The target is an FHA domain-containing protein from Muribaculaceae: MNCPYCNSQIDNRSLYCDQCGTKITPPKAHNPVNSNNIGEDVYDLEDIEILSDNPYISPLPPTPSRLVCQKYGMEIKLSDGAIIGRTQGAYTSILGKCKYLSSKHASLKRTSDGWTITDLDSTNGTTVNGRTCHPTLPFYIGDKVCLAVYYEFIVL

The starting design is an 89-residue helical minibinder: SVRSIIKEMIEIMEKFIAKVKEGKDKAKRLYEQMKELFRKFERGEFSEKDIERFRQLLVQFLDIVEDVDEKLKNKLLKAFYELRYVLQN

The two are predicted to dock like this:
């Protein structure tokens, strides 16, 4: 089979591509004992669970699509070049009530590797996983983006 | 300085506690937890987890004192932003 990432020929029983290090098999190889009872329901176990030779069992890396603040029911659908702000940008109908947010707080940019957020000299700052943007940080699925200290968004 | 920023934040939070009517006991407990973290910050004995814990406590505190002076709330948030910047650099 071929690695879906680097296209190197690899053993279909390998857990990782030995050329690029990409994970090939499902991470739940678990106990060698408990998985191989049922056809397509077979799980990877430890070093033994042999699924098909399909590297596509591992999902593609997820790409962020939105920022979600559960506390206030706010959703920012990511758009390349968009401005995040209380009174400026693409999200003012959502963020207009955010009294601690700067009028023009941050910007979003699509990159080859995903997304970045750039703080636009905001009053109370922007962080990704607690790290302050000076001015730009990348963000990924599962990251926590805080605007103005107070507004916490999860990257989905 | 770290100590002067912390002193300013303490003064603001004590003003809020004095004014809060509902949830004063919880506000005091959050404040005590934040004061413990201030001591860690002053001693240089803190982690990124401590800074994030402080942020979470501060947000909860501000939610309790929501009907207090908005200018002071902004001043407190800005003071924390400055404190975090100094602690991380």
């Amino acid at each position: 089979m071929n690695c879906p990432y680097c296209n190197s020929q690899i053993d279909n029983r390998s857990l990782y591509c030995d050329q690029c290090g990409t994970k090939i098999t499902p991470p739940k190889a678990h106990n060698p004992v408990n998985s191989n009872n049922i056809g397509e329901d077979v799980y990877d176990l430890e070093d033994i669970e042999i699924l098909s030779d399909n590297p596509y069992i591992s999902p593609l890396p997820p790409t962020p699509s939105r920022l979600v603040c559960q506390k206030y029911g706010m959703e920012i659908k990511l758009s390349d070049g968009a401005i995040i702000g209380r009174t400026q940008g693409a999200y003012t109908s959502i963020l207009g009530k955010c009294k601690y947010l700067s009028s023009k707080h941050a910007s979003l940019k699509r990159t080859s590797d995903g997304w970045t957020i750039t703080d636009l000299d905001s009053t109370n700052g922007t962080t990704v996983n607690g790290r302050t943007c000076h001015p730009t940080l990348p963000f990924y699925i599962g990251d926590k983006v805080c605007l103005a200290v107070y507004y916490e968004f999860i990257v989905l | 300085s770290v100590r002067s920023i912390i002193k300013e934040m303490i003064e603001i939070m004590e003003k809020f506690i004095a004014k809060v009517k509902e949830g004063k006991d919880k506000a005091k407990r959050l404040y005590e937890q934040m004061k413990e973290l201030f001591r860690k910050f002053e001693r240089g004995e803190f982690s990124e987890k401590d800074i994030e814990r402080f942020r979470q406590l501060l947000v909860q505190f501000l939610d309790i004192v929501e009907d207090v002076d908005e200018k002071l709330k902004n001043k407190l948030l800005k003071a924390f932003y400055e404190l975090r910047y100094v602690l991380q650099n």

The binder's third helix meets target strand residues K144, C146 and E152 and loop residues K71, V149 and Y150. Its fourth helix lies across target loops bearing K99, Y100, N124, G125, G130, T132, H134 and V149.

All structures and outcomes here are computed predictions, not laboratory measurements. Each variant carries substitutions in the binder and is compared with the template, the best design so far.

## R55K + E70V

Does R55K + E70V reduce the binder's predicted affinity? Yes, it does. Lysine 55 keeps the salt bridge to target E152 but lacks arginine's hydrogen bond to the target V149 backbone. Valine 70 still touches target K99, but cannot pair with its charge or hydrogen-bond to target Y100. A new hydrogen bond from binder Q56 to target E152 apparently fails to compensate.

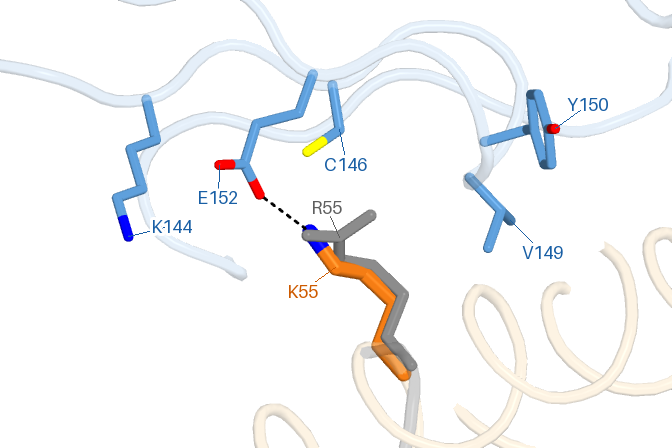
R55K beside target V149 and E152, with the old side chain gray, the new one orange and target residues blue. Only one of the repeated predictions is pictured each time, with dashes for its possible hydrogen bonds; a bond that most other predictions lack is treated as absent in the text.

## R55Q + L62Y + N74D

Is predicted binding worse or better with R55Q + L62Y + N74D? Far worse, and the binder cannot be placed reliably. Glutamine lacks the charge that pairs binder R55 with target E152. The other substitutions put a bulky ring beside target Y150 and an acid beside target Y100, so any of the three could contribute.

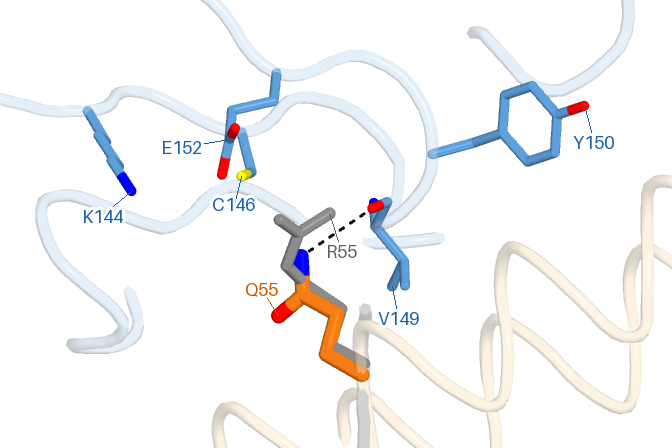
R55Q near target C146, V149 and E152.

## E48W + D63A + Y81W

True or false: E48W + D63A + Y81W is predicted to bind less tightly than the template. True, by a wide margin, with no dependable bound structure. Alanine cannot reproduce binder D63's salt bridge to target K71 or its hydrogen bond to target Y150. Tryptophan 81 may also crowd target N124 and G125, while binder E48 has little contact to lose.

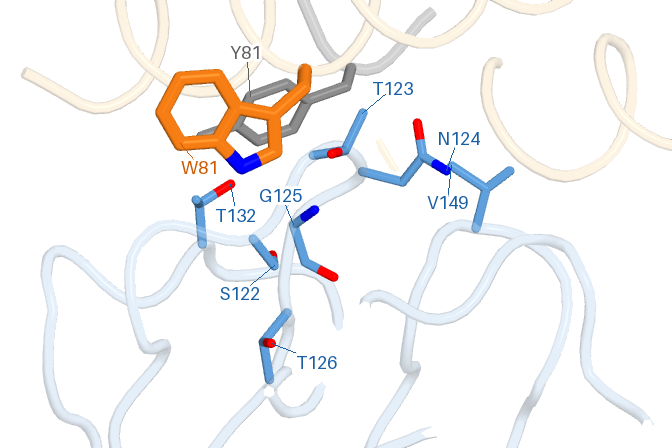
Y81W beside target N124 and G125.

## R55E + L62I + Y81N

Does R55E + L62I + Y81N lose or gain affinity? It is predicted to lose a great deal, and its placement is uncertain. Reversing the charge at binder position 55 plausibly turns attraction to target E152 into repulsion. Any effects of isoleucine beside target Y150 and asparagine beside target N124 cannot be separated from this.

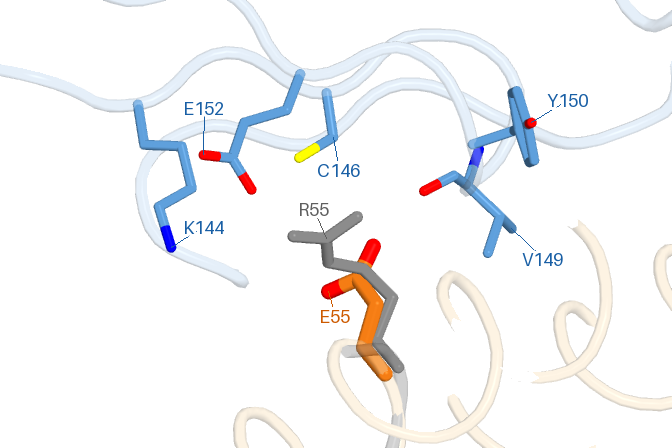
R55E, overlaid on the template's pose, near target K144 and E152.

## Q56A + V59K + R84Q

Does Q56A + V59K + R84Q still hold onto the target as well as before? No, its predicted hold is much weaker, and no clear binding geometry emerges. Binder Q56 and R84 only graze the target, whereas V59 rests against target Y150. Exchanging that compact hydrophobic group for a long, charged one is the likeliest cause.

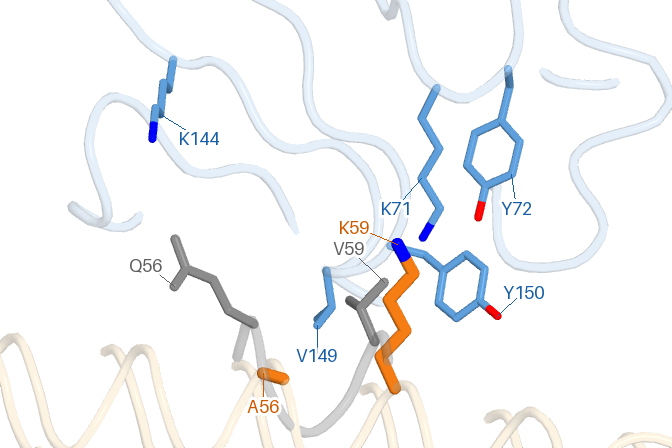
V59K and Q56A near target K71, K144 and Y150.

## E52V + L62M

How is predicted binding affected by E52V + L62M? Negatively. Valine 52 gives up the salt bridge to target K144. Methionine 62 retains contact with target Y150 and also reaches target Y100, while binder R55 gains a hydrogen bond to the target Y150 backbone. The lost charge pair may outweigh these additions.

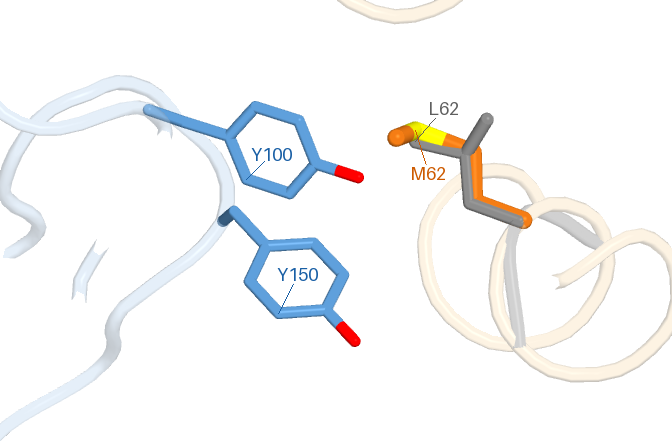
L62M with target Y100 and Y150, the template overlaid on the variant's pose.

## E8L + K19Q + D50E

Does E8L + K19Q + D50E lower the computed affinity? No, it leaves it about the same. None of these positions touches the target consistently, before or after. The hydrogen bond from binder E70 to target Y100 disappears, which suggests that it is dispensable.

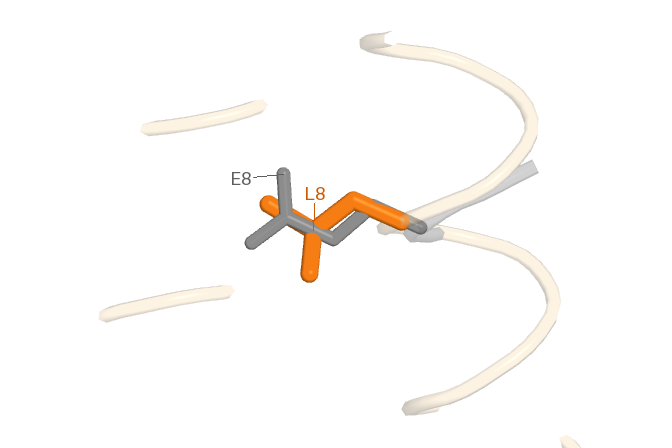
E8L, with no target residue close enough to draw.

## E52A + R55M

Is modelled binding worse or better with E52A + R55M? Much worse, with no trustworthy arrangement of the complex. In the template, binder E52 and R55 pair with target K144 and E152, respectively. Both replacements are uncharged, and methionine's length and hydrophobicity seem insufficient to make up for removing these salt bridges.

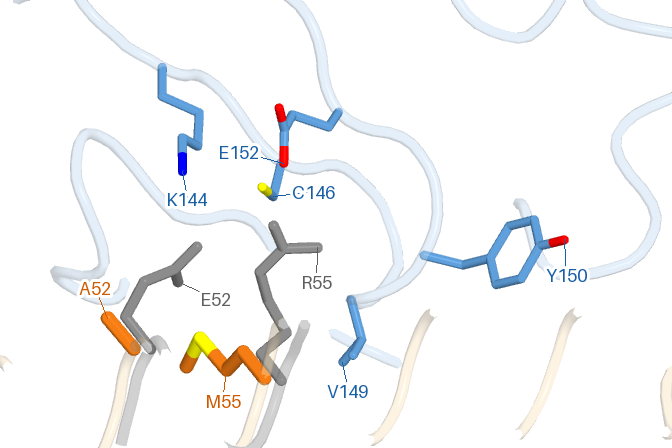
R55M and E52A, overlaid on the template's pose, near target K144 and E152.

## R55G + R84Q + Y85Q

True or false: R55G + R84Q + Y85Q is expected to bind less tightly than the template. True, far less tightly. Glycine 55 loses arginine's contacts with target C146, V149 and E152, and the bridge from binder E52 to target K144 goes too. Glutamine 84 remains peripheral and glutamine 85 still meets target H134, so position 55 is the main suspect. New links from binder E48 to target R131 and binder Q88 to the target T132 backbone do not rescue the variant.

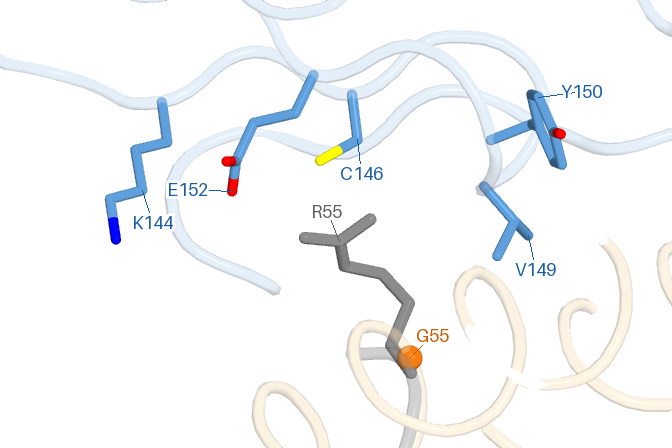
R55G beside target C146, V149 and E152.

## K19E + R39E + K73M

Does K19E + R39E + K73M lose or gain predicted affinity? Neither. Binder positions 19 and 39 stay out of contact. Methionine 73 preserves packing against target Y100 and removes a positive charge near target K99, but that relief brings no evident net benefit. Binder E70 again loses its hydrogen bond to target Y100.

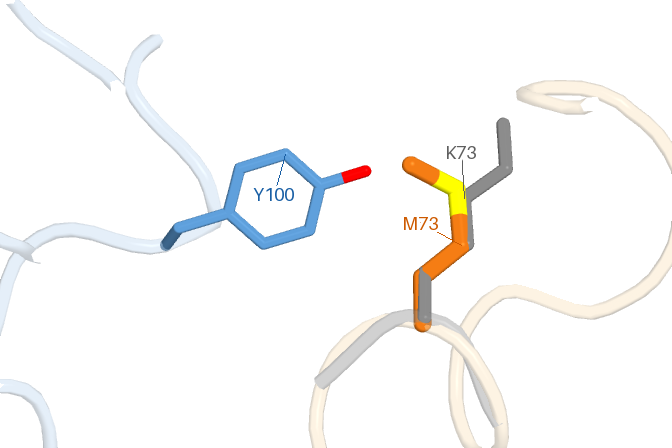
K73M beside target Y100.

## D63R + L77I + F80I

Does D63R + L77I + F80I hold on as well as the template? No, predicted binding falls sharply, and the binder's position is unresolved. Arginine 63 puts a positive charge where aspartate pairs with target K71. The isoleucines, branched close to the backbone, may also spoil the fit of binder L77 against target Y100 and V149, and of binder F80 against that same valine.

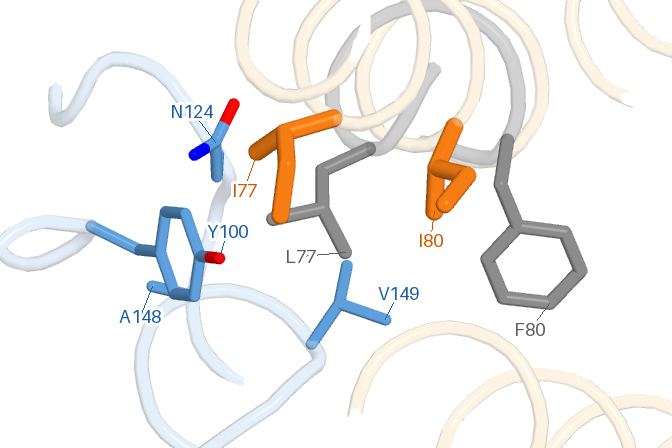
L77I and F80I, overlaid on the template's pose, near target Y100 and V149.

## L77E + Y85R

How does L77E + Y85R affect computed binding? Very negatively, leaving no reliable model of the complex. Binder L77 sits against target Y100 and V149, where burying a carboxylate would probably be costly. Arginine 85 also removes the aromatic ring that leans on target H134, and may share the blame.

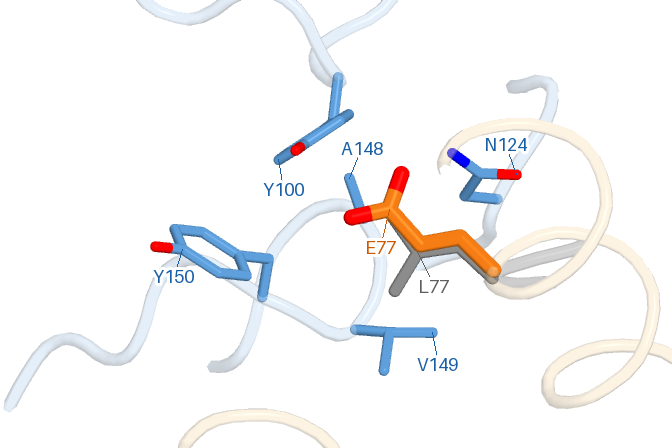
L77E, overlaid on the template's pose, near target Y100 and V149.

## E48D + Y81S

Does E48D + Y81S reduce predicted affinity? No, it raises it, and this variant replaces the starting design as the template. Tyrosine 81 lies against target N124 and G125, whereas serine keeps contact with N124 and hydrogen-bonds to its backbone. A small polar side chain may suit this loop better than a ring. Position 48 goes from brushing target G130 to having no consistent contact, so serine offers the readier explanation, though neither substitution is tested alone. Elsewhere, binder R84 settles against target T127, and binder E70 loses its hydrogen bond to target Y100.

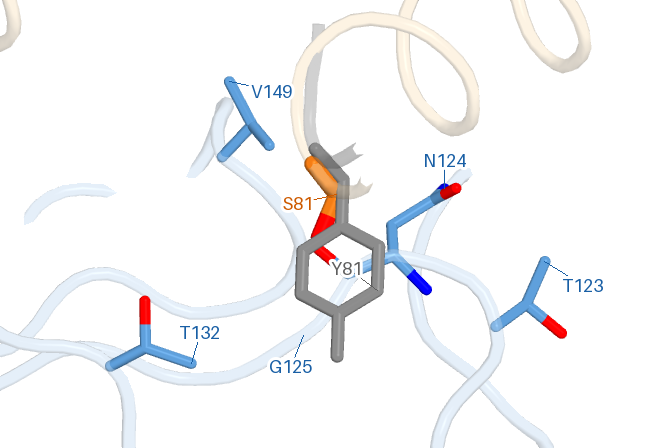
Y81S beside target T123, N124 and G125.

## V20I + E22P

Is predicted binding worse or better with V20I + E22P? Neither; it is essentially unchanged. Both positions lie in a binder loop that does not engage the target. Binder D48 gains a salt bridge to target R131, and binder Q88 touches the same arginine, without a clear benefit. The template stays.

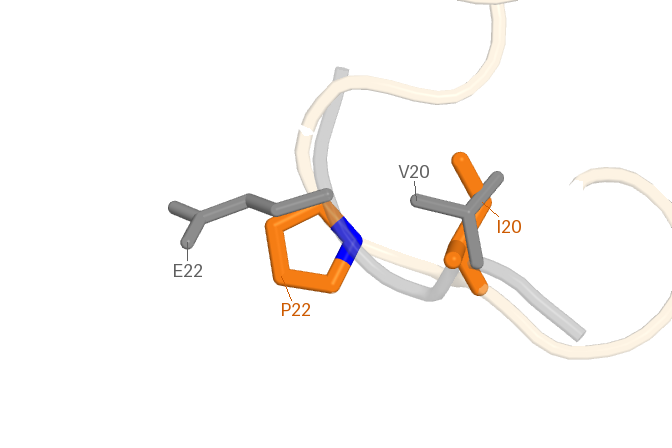
V20I and E22P, with no target residue near enough to show.

## R55W + V59G + R84I

True or false: R55W + V59G + R84I is predicted to bind less tightly than the template. True, much less tightly, and where it sits is unclear. Tryptophan 55 cannot form the salt bridge to target E152. Glycine 59 removes the side chain touching target Y150 and may destabilize the helix, while isoleucine 84 may not reach target T127 as arginine does.

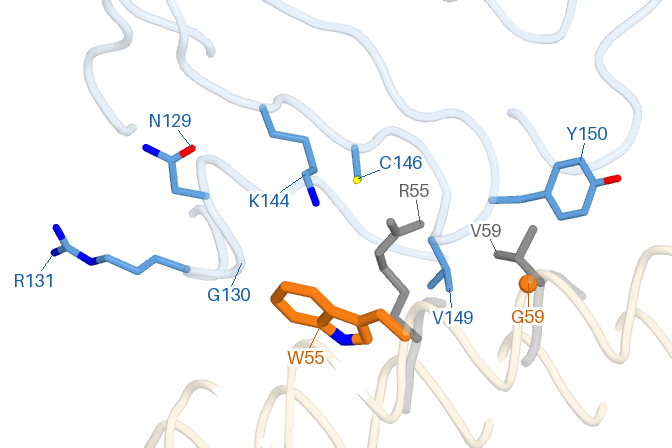
R55W and V59G, overlaid on the template's pose, near target C146, V149 and Y150.

## F41M + K73Q + R84Q

Does F41M + K73Q + R84Q lose or gain affinity relative to the template? It gains predicted affinity, and all three substitutions are kept. Glutamine 73 still lies against target Y100, removes the like charge near target K99, and hydrogen-bonds to both, although binder E70 loses its salt bridge to that lysine. Glutamine 84 trades contact with target T127 for a hydrogen bond to the target G130 backbone. Binder position 41 remains outside the interface.

The new hydrogen bonds plausibly help, but no substitution can be credited alone. Binder D48 and Q88 also engage target R131, as they do with V20I + E22P, where the outcome is unchanged.

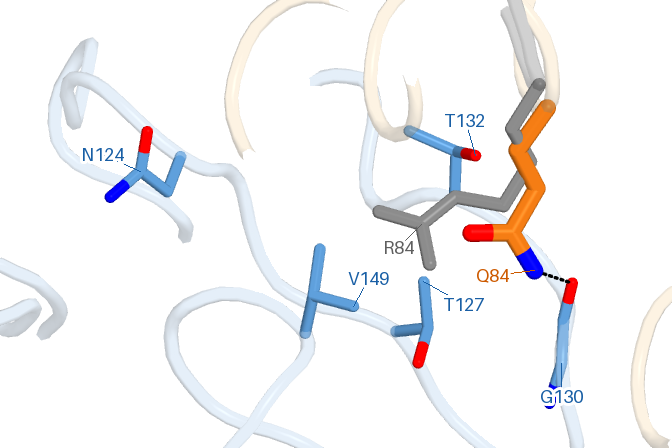
R84Q near target T127, G130 and T132.

## What the predictions favor

The best design carries F41M + E48D + K73Q + Y81S + R84Q. Its interface is modelled with confidence, and it is predicted to bind far better than the start.

Its sequence is: SVRSIIKEMIEIMEKFIAKVKEGKDKAKRLYEQMKELFRKMERGEFSDKDIERFRQLLVQFLDIVEDVDEKLQNKLLKAFSELQYVLQN

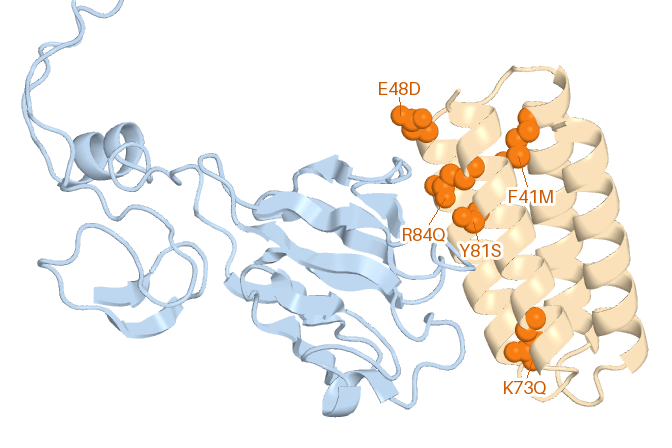
The final complex, with the target pale blue, the binder pale orange and side chains that differ from the start as orange spheres.

On the binder's third helix, the predictions favor complementary charges around a hydrophobic patch. Binder R55 pairs with target E152 while contacting target C146 and V149, and every variant replacing it fares worse, even with lysine, though always alongside other substitutions. Acids at binder positions 52 and 63 meet target K144 and K71, and binder V59 and L62 cover target Y150.

On the fourth helix, they favor keeping hydrophobic L77 and F80 against target V149 and Y85 against target H134, with neutral hydrogen-bonding side chains around them. Binder Q73 reaches target K99 and Y100, S81 the target N124 backbone, and Q84 and Q88 the target G130 backbone.

Because the substitutions come in groups, each individual preference is an inference. Taken together, the predictions argue against removing or reversing the charges at binder positions 52, 55 and 63, placing charge at 59 or 77, or stripping 55 or 59 down to glycine.